Interviewer: What is the target?

Designer: A DUF2384 domain-containing protein from unclassified Betaproteobacteria, possibly just one domain of it.

Interviewer: The target sequence is: MNFDSMPAVLTHPIHADIGGSKVSLARLAELLALPRVPKAERDLPEIVARRVAPEAIYRLIDAGIAARYLEFIIPPRTLSHRKHRGERLTLDESDRAVRAARLLALADTIFGDHTKALVWLSAPASQFAGKSAFELMVSEAGARLVEEALLRVDEGYFA

The starting minibinder, 65 residues long, is: DFEEELMEKIEGILEIIRKLRKAAKSGSSSSDEEIKDLIDELKIAIMDLYRFLEREEEYQREERQ

Computed backbone of the complex, before any changes:
């Protein structure tokens, strides 16, 4: 029933769709306005190198990330200028956008409910010294702490 | 604080609207680009407020046990 309820081909993804990490690649493509769904997370460095469209920032806001938490990616006036000029985000801006989208997609998967994911990511937490996960993601080190915390939630979910 | 964050968002929207009214009154070609930028900023601020209000409703629902 458990893993036995899955066909053997799905446990050996030779012919299965790329995906099996806790981060939904389809969700990443939606959040980042990517033209195609990445085949694996290992494709993200090339996506960053090609730079992300400014539309990604609008999608992250529409997904429920407060705009103030996204200012570390790109200031609003700069975003408007990129949009009107048909320009992509810079490499650094693209890297920060992917970081934000990845954490949201991970939380969506772990909680299985987008509203619950947003509530968790927005809530001040003692494990984060009173900050929210969204406040921590402004740095790579903070984002790693958030990811570790999400994975602990996921482990407790299985136990 | 909900009230503080709400007022901050409202004040941001009001400032954008004030700038829009000023740019619209001037009517110059240079103000056309400013108007486009301000409209984009307004859309962001409105989306941000809308999602903030939705999260607050859901947060209050989750807190009621």

Where is the site?

Designer: On a mostly helical surface that includes target residues Y58 to A67, P76 to H84 and T115 to A123, met chiefly by the binder's second helix. All structures and binding effects here are computed rather than measured.

Interviewer: How does predicted binding shift, if at all, with replacements E5K and E58A in the binder?

Designer: It hardly shifts. Position 5, in the first helix, loses its salt bridge to target R68. A58, in the second, only grazes target T115, where glutamate rests against it. Neither original contact seems essential, and the parent sequence stays.

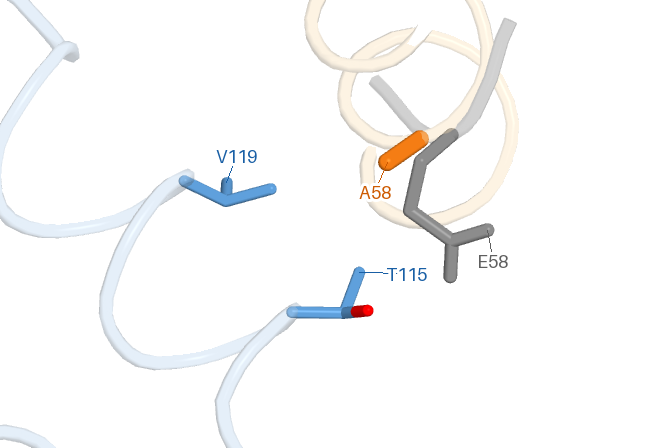
E58A beside target T115 and V119, with the old side chain gray, the new one orange and target residues blue. Here and below, any dashes link polar atoms that lie close in one sampled model; the text follows the consensus of the predictions, so the two can differ.

Interviewer: Are D37S and M47F likely to strengthen binding?

Designer: No, they probably weaken it. In the parent sequence, D37 hydrogen-bonds to target S80 and H81, while M47 lies against target Y58, I61 and D62. The mutant has no reliable docking position, so neither replacement can be singled out.

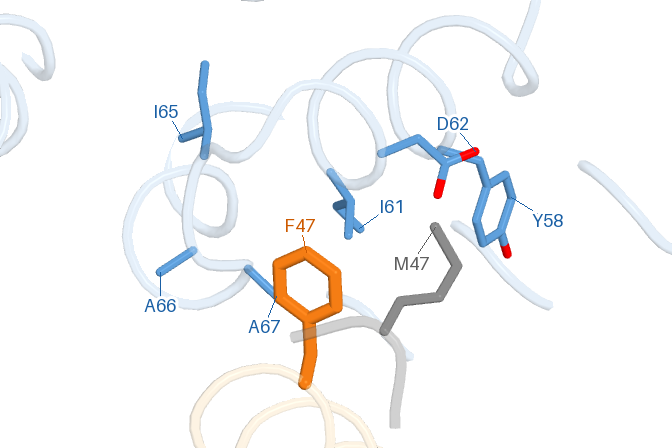
M47F with target Y58, I61, D62 and A67.

Interviewer: Should E41D with M47L be considered a downgrade?

Designer: Yes, a predicted downgrade. Binder E41 forms a salt bridge with target R77, and aspartate has less reach. Leucine is branched and less pliable than M47. Either could matter, but the mutant's placement is too uncertain to tell.

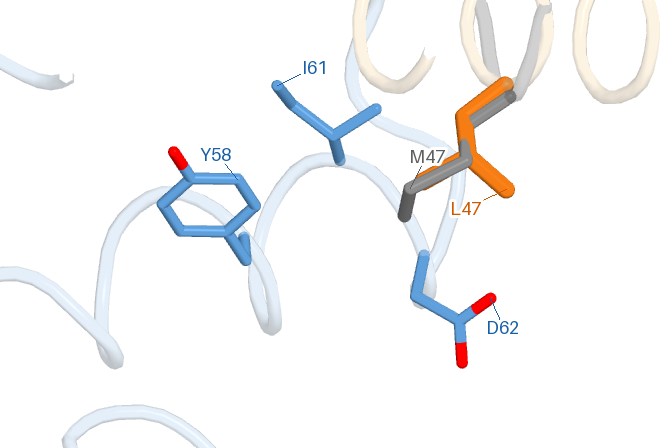
M47L laid onto the earlier pose, near target Y58, I61 and D62.

Interviewer: Do D40Q, D48S and R55K render the binder less effective?

Designer: Yes, less effective in the prediction, with no dependable pose. Binder D40 hydrogen-bonds to target S80 and H84 and pairs with target K83, a salt bridge that neutral glutamine cannot make. Binder D48 and R55 bond to the target backbone at A67 and G64. Several polar links are at risk together.

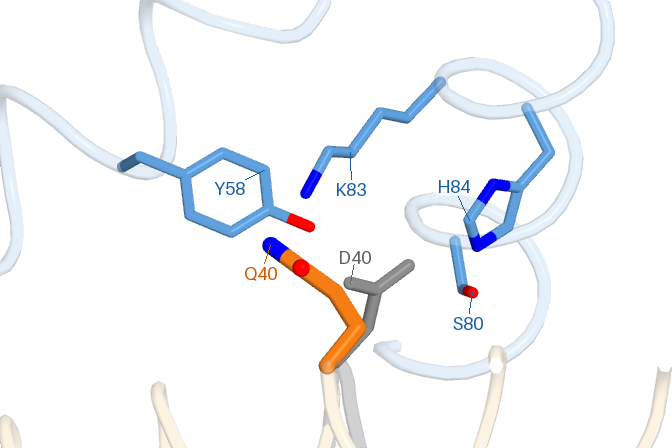
D40Q laid onto the earlier pose, near target S80, K83 and H84.

Interviewer: How do D37N and L38I look for binding?

Designer: Poor; predicted binding deteriorates. Asparagine removes the charge from D37, which sits against target R77, while binder L38 only brushes that arginine to begin with. Losing the attraction might matter, but the mutant yields no trustworthy arrangement to check.

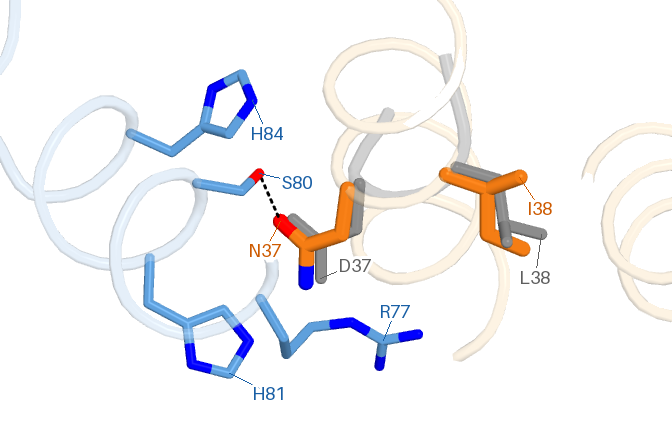
D37N and L38I with target R77, S80, H81 and H84.

Interviewer: Do D37Y, Y50K and E54I weaken or strengthen the grip?

Designer: They are predicted to strengthen it greatly. Y37 gives up aspartate's hydrogen bonds and spreads across target R77, S80, H81 and H84. Binder positions 50 and 54 have no stable contact before or after, and binder R51 loses its salt bridge to target D62. An aromatic ring plausibly suits arginine and histidine neighbours, though the three replacements share the credit. This mutant becomes the parent sequence.

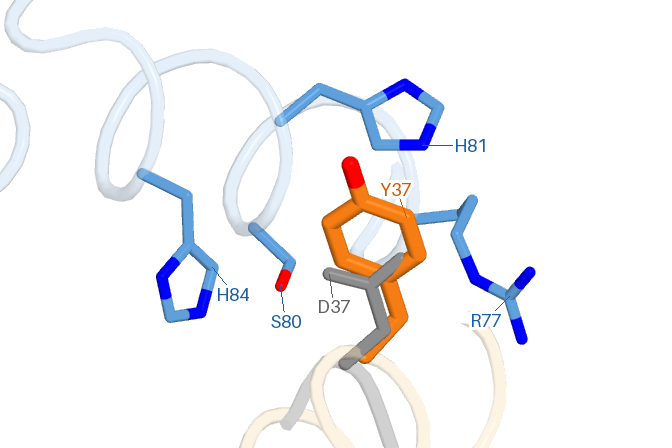
D37Y with target R77, S80, H81 and H84.

Interviewer: Which way does binding shift with K43A, M47K and R55A?

Designer: Sharply downward in the prediction, and the pose becomes unreliable. The alanines remove K43's packing on target Y58 and the side chain that R55 extends to target G64. K47 brings a charge where methionine covers target Y58 and I61. That could be costly on a hydrophobic patch, but it isn't tested alone.

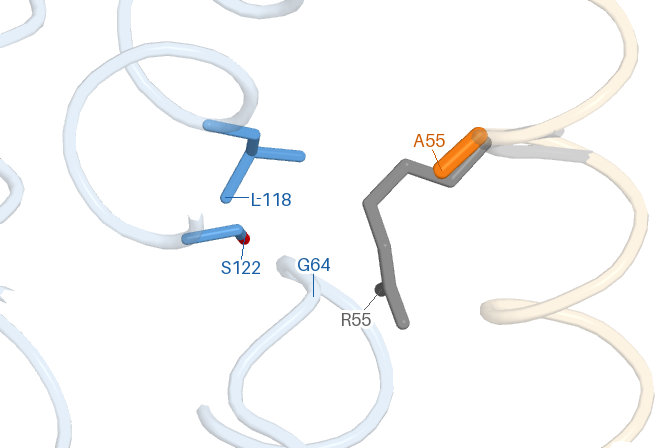
R55A laid onto the earlier pose, near target G64, L118 and S122.

Interviewer: Are K36E and D48E likely to strengthen binding?

Designer: No, they probably weaken it a great deal. One reverses the charge of K36, which leans on target H84. The other lengthens the acid that bonds to target A67. No credible pose emerges, and the old contacts don't explain so large a loss.

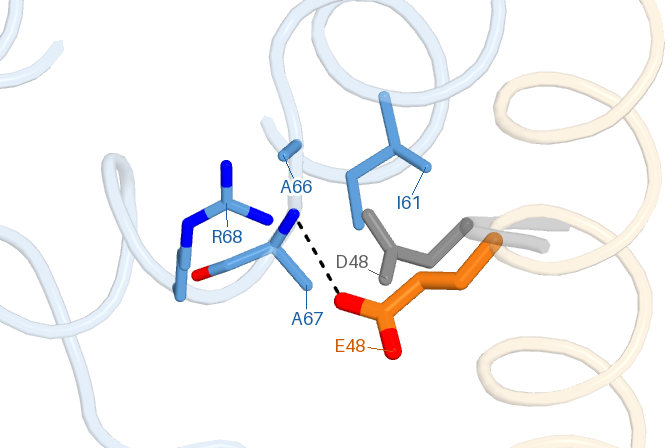
D48E with target I61, A66, A67 and R68.

Interviewer: Is D48E with R51N a downgrade from the parent sequence?

Designer: No, a predicted upgrade, and it is carried forward. The binder shifts position. E48 keeps the backbone bond to target A67, and the shorter N51 bonds to the backbone of target I61, where arginine uses D62. Binder K50 now forms a salt bridge with target D62, and D40 packs against target K83. Binder Y37 leaves target S80, H81 and H84 and gains P76. Since D48E appears in both a loss and a gain, its effect seems to depend on its partners.

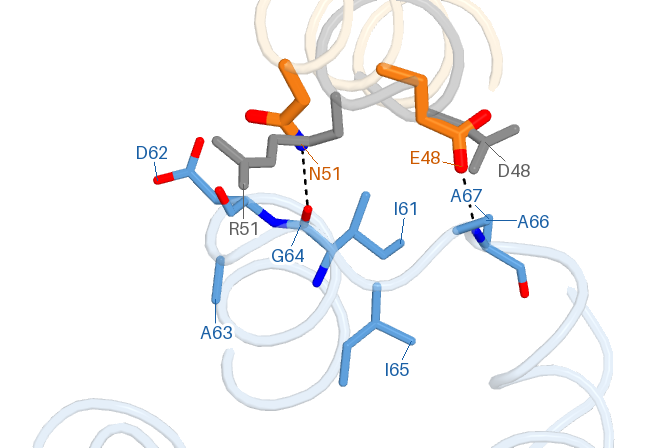
R51N and D48E beside target I61 through A67.

Interviewer: Do I35V and Y59L make the binder less effective?

Designer: No; about equally effective, as modelled. Neither second-helix position holds a lasting target contact before or after, which may be why smaller side chains are tolerated. The parent sequence stays.

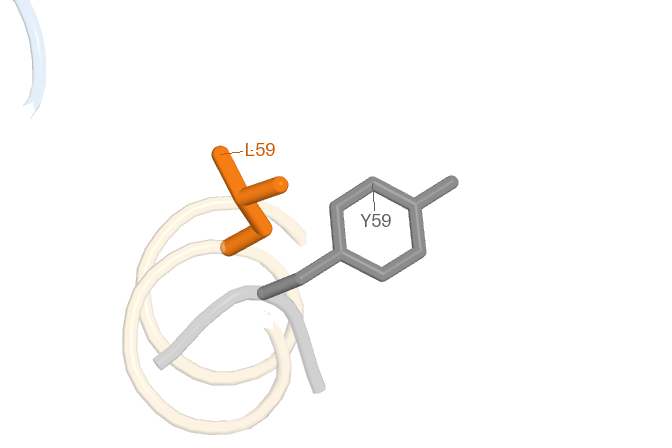
Y59L, with no target residue close enough to draw.

Interviewer: How do Y37N and R61K look?

Designer: Poor; computed binding declines. N37 gains a hydrogen bond to target S80 but loses tyrosine's packing against target P76 and R77. Binder position 61 stays out of contact. Even with a new bond from binder K50 to the target D62 backbone, polar links apparently don't make up for the ring.

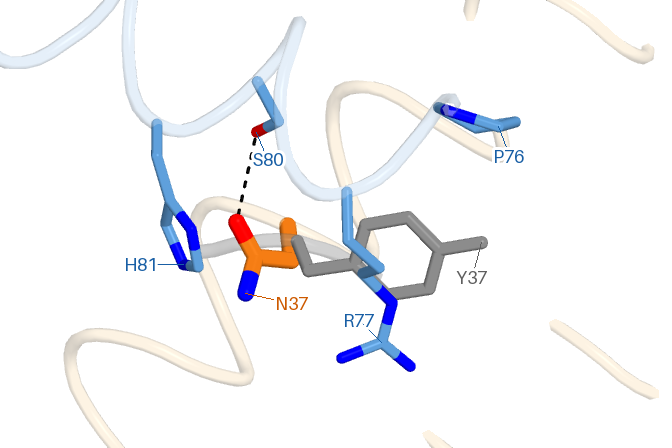
Y37N with target P76, R77, S80 and H81.

Interviewer: Do E34D, K36L and D40P weaken or strengthen the grip?

Designer: They are expected to weaken it severely, leaving no convincing pose. Binder E34 pairs with target R77, and K36 rests on target H84. Proline cannot reproduce D40's bonds to target S80, K83 and H84, and it tends to break helices. It is the natural suspect, though the others may contribute.

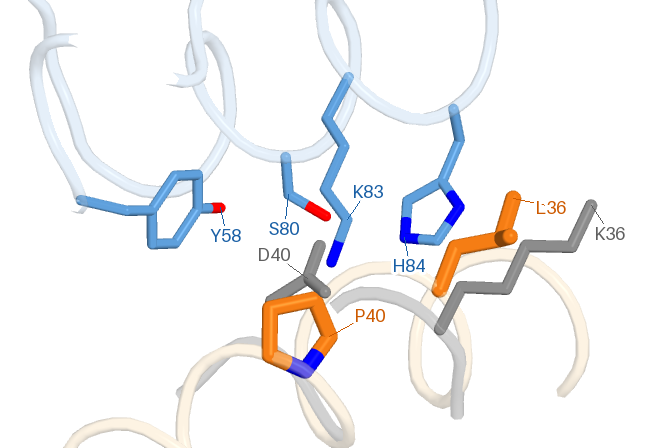
D40P and K36L laid onto the earlier pose, near target S80, K83 and H84.

Interviewer: How does binding shift with K43L and R55I?

Designer: Upward, by prediction. L43 only skims target Y58, but it removes a positive charge close to target K83. I55 settles against target L118, where arginine has no steady partner. Binder D40 also gains packing on target Y58, and K50 and N51 bond to the target D62 backbone. Less repulsion and more hydrophobic contact could both help. This is the new parent sequence.

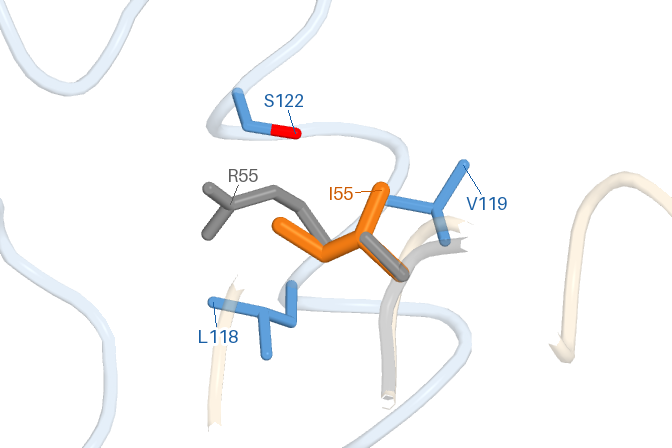
R55I near target L118, V119 and S122, with the old binder laid onto the new pose.

Interviewer: Are D1S and R21E likely to strengthen binding?

Designer: No, they are probably neutral, and aren't kept. The binder's N-terminus and this first-helix position make no regular target contact in either form. Binder R61 comes near the like-charged target K116, with no evident net cost.

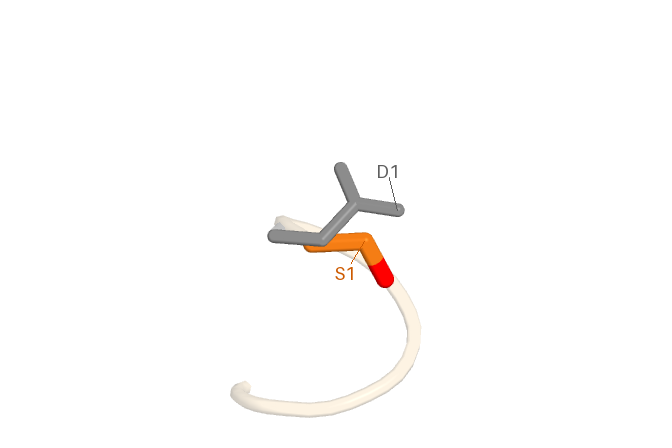
D1S, with no target residue near enough to show.

Interviewer: Should E41Q with M47F count as a downgrade?

Designer: No, essentially a lateral move in the prediction, so the parent sequence stands. Binder position 41 just brushes target P76 either way. F47 keeps methionine's contacts with target I61 and D62 and adds Y58, while binder D40 loses packing on target S80. A ring seems to fit here without clear benefit.

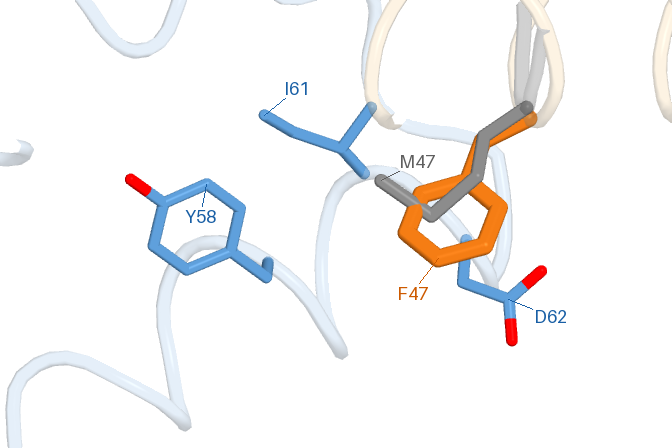
M47F with target Y58, I61 and D62.

Interviewer: Do M47F and E48K render the binder less effective?

Designer: Yes, far less effective, as computed. F47 still covers target I61 and D62. K48 touches target A67 but loses the backbone hydrogen bond, and binder D40 loses packing on target K83 and H84. Because F47 is tolerated alongside Q41, suspicion falls on K48: lysine cannot accept a hydrogen bond as glutamate can, and target R68 nearby is also positive.

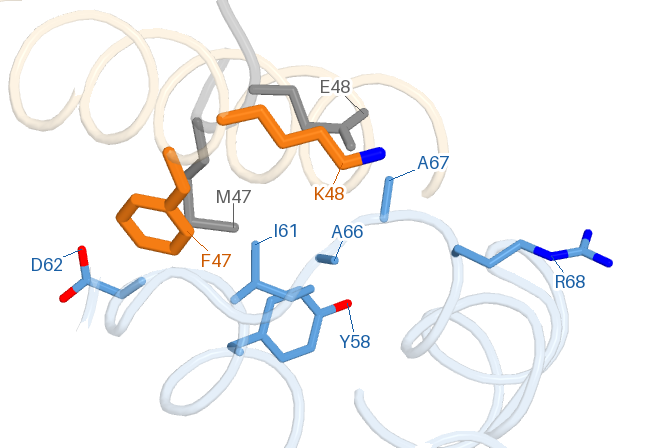
M47F and E48K with target I61, D62, A67 and R68.

Interviewer: How do E15A, K36E and Y59L look for binding?

Designer: Unremarkable, with predicted binding about unchanged. Binder position 15, in the first helix, has no stable contact either way. E36 rests on target H84 as lysine does, so charge there seems unimportant in this setting. L59 has only a glancing contact with target V119, which tyrosine packs against, and binder D40 loses packing on target K83. None is carried forward.

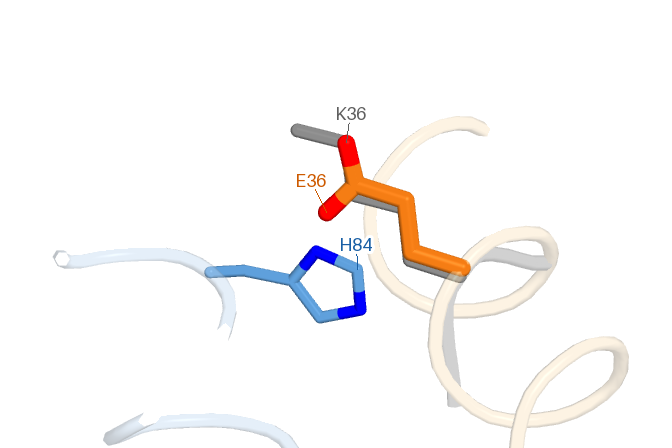
K36E beside target H84.

Interviewer: Which design is best overall?

Designer: The one carrying D37Y, K43L, D48E, Y50K, R51N, E54I and R55I. It is predicted to bind far better than the start, with a confidently modelled interface.

Its sequence is: DFEEELMEKIEGILEIIRKLRKAAKSGSSSSDEEIKYLIDELLIAIMELKNFLIIEEEYQREERQ

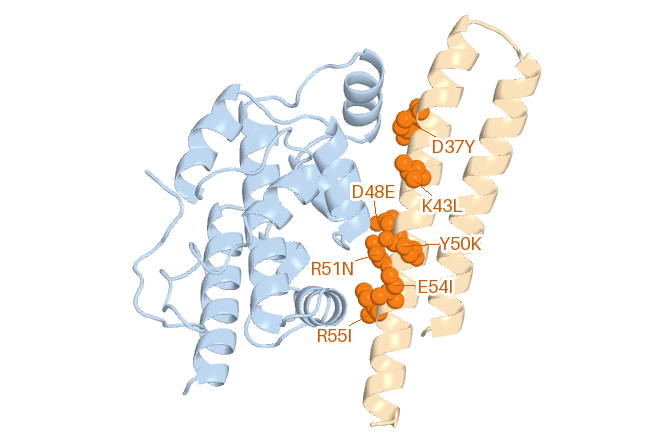
The final complex, with the target pale blue, the binder pale orange and side chains that differ from the start as orange spheres.

Interviewer: What does this target want from a binder?

Designer: The predictions favor one long helix with mixed chemistry. At one end, they favor aromatic Y37 against target P76 and R77, and acidic D40 among target S80, K83 and H84, with E34 pairing with target R77. In the middle, binder I44 and methionine or phenylalanine at 47 cover the patch around target I61, and uncharged L43 avoids repelling target K83.

Further along, they favor E48 and N51 bonding to the target backbone, with K50 opposite target D62. Binder I54 and I55 offer hydrophobic surfaces to target T115 and L118. Binder positions 36 and 59 appear more forgiving.

They disfavor mutants with a small polar residue at binder position 37, glutamine or proline at 40, or lysine at 47 or 48. All of those come with other replacements, so the individual preferences remain inferences.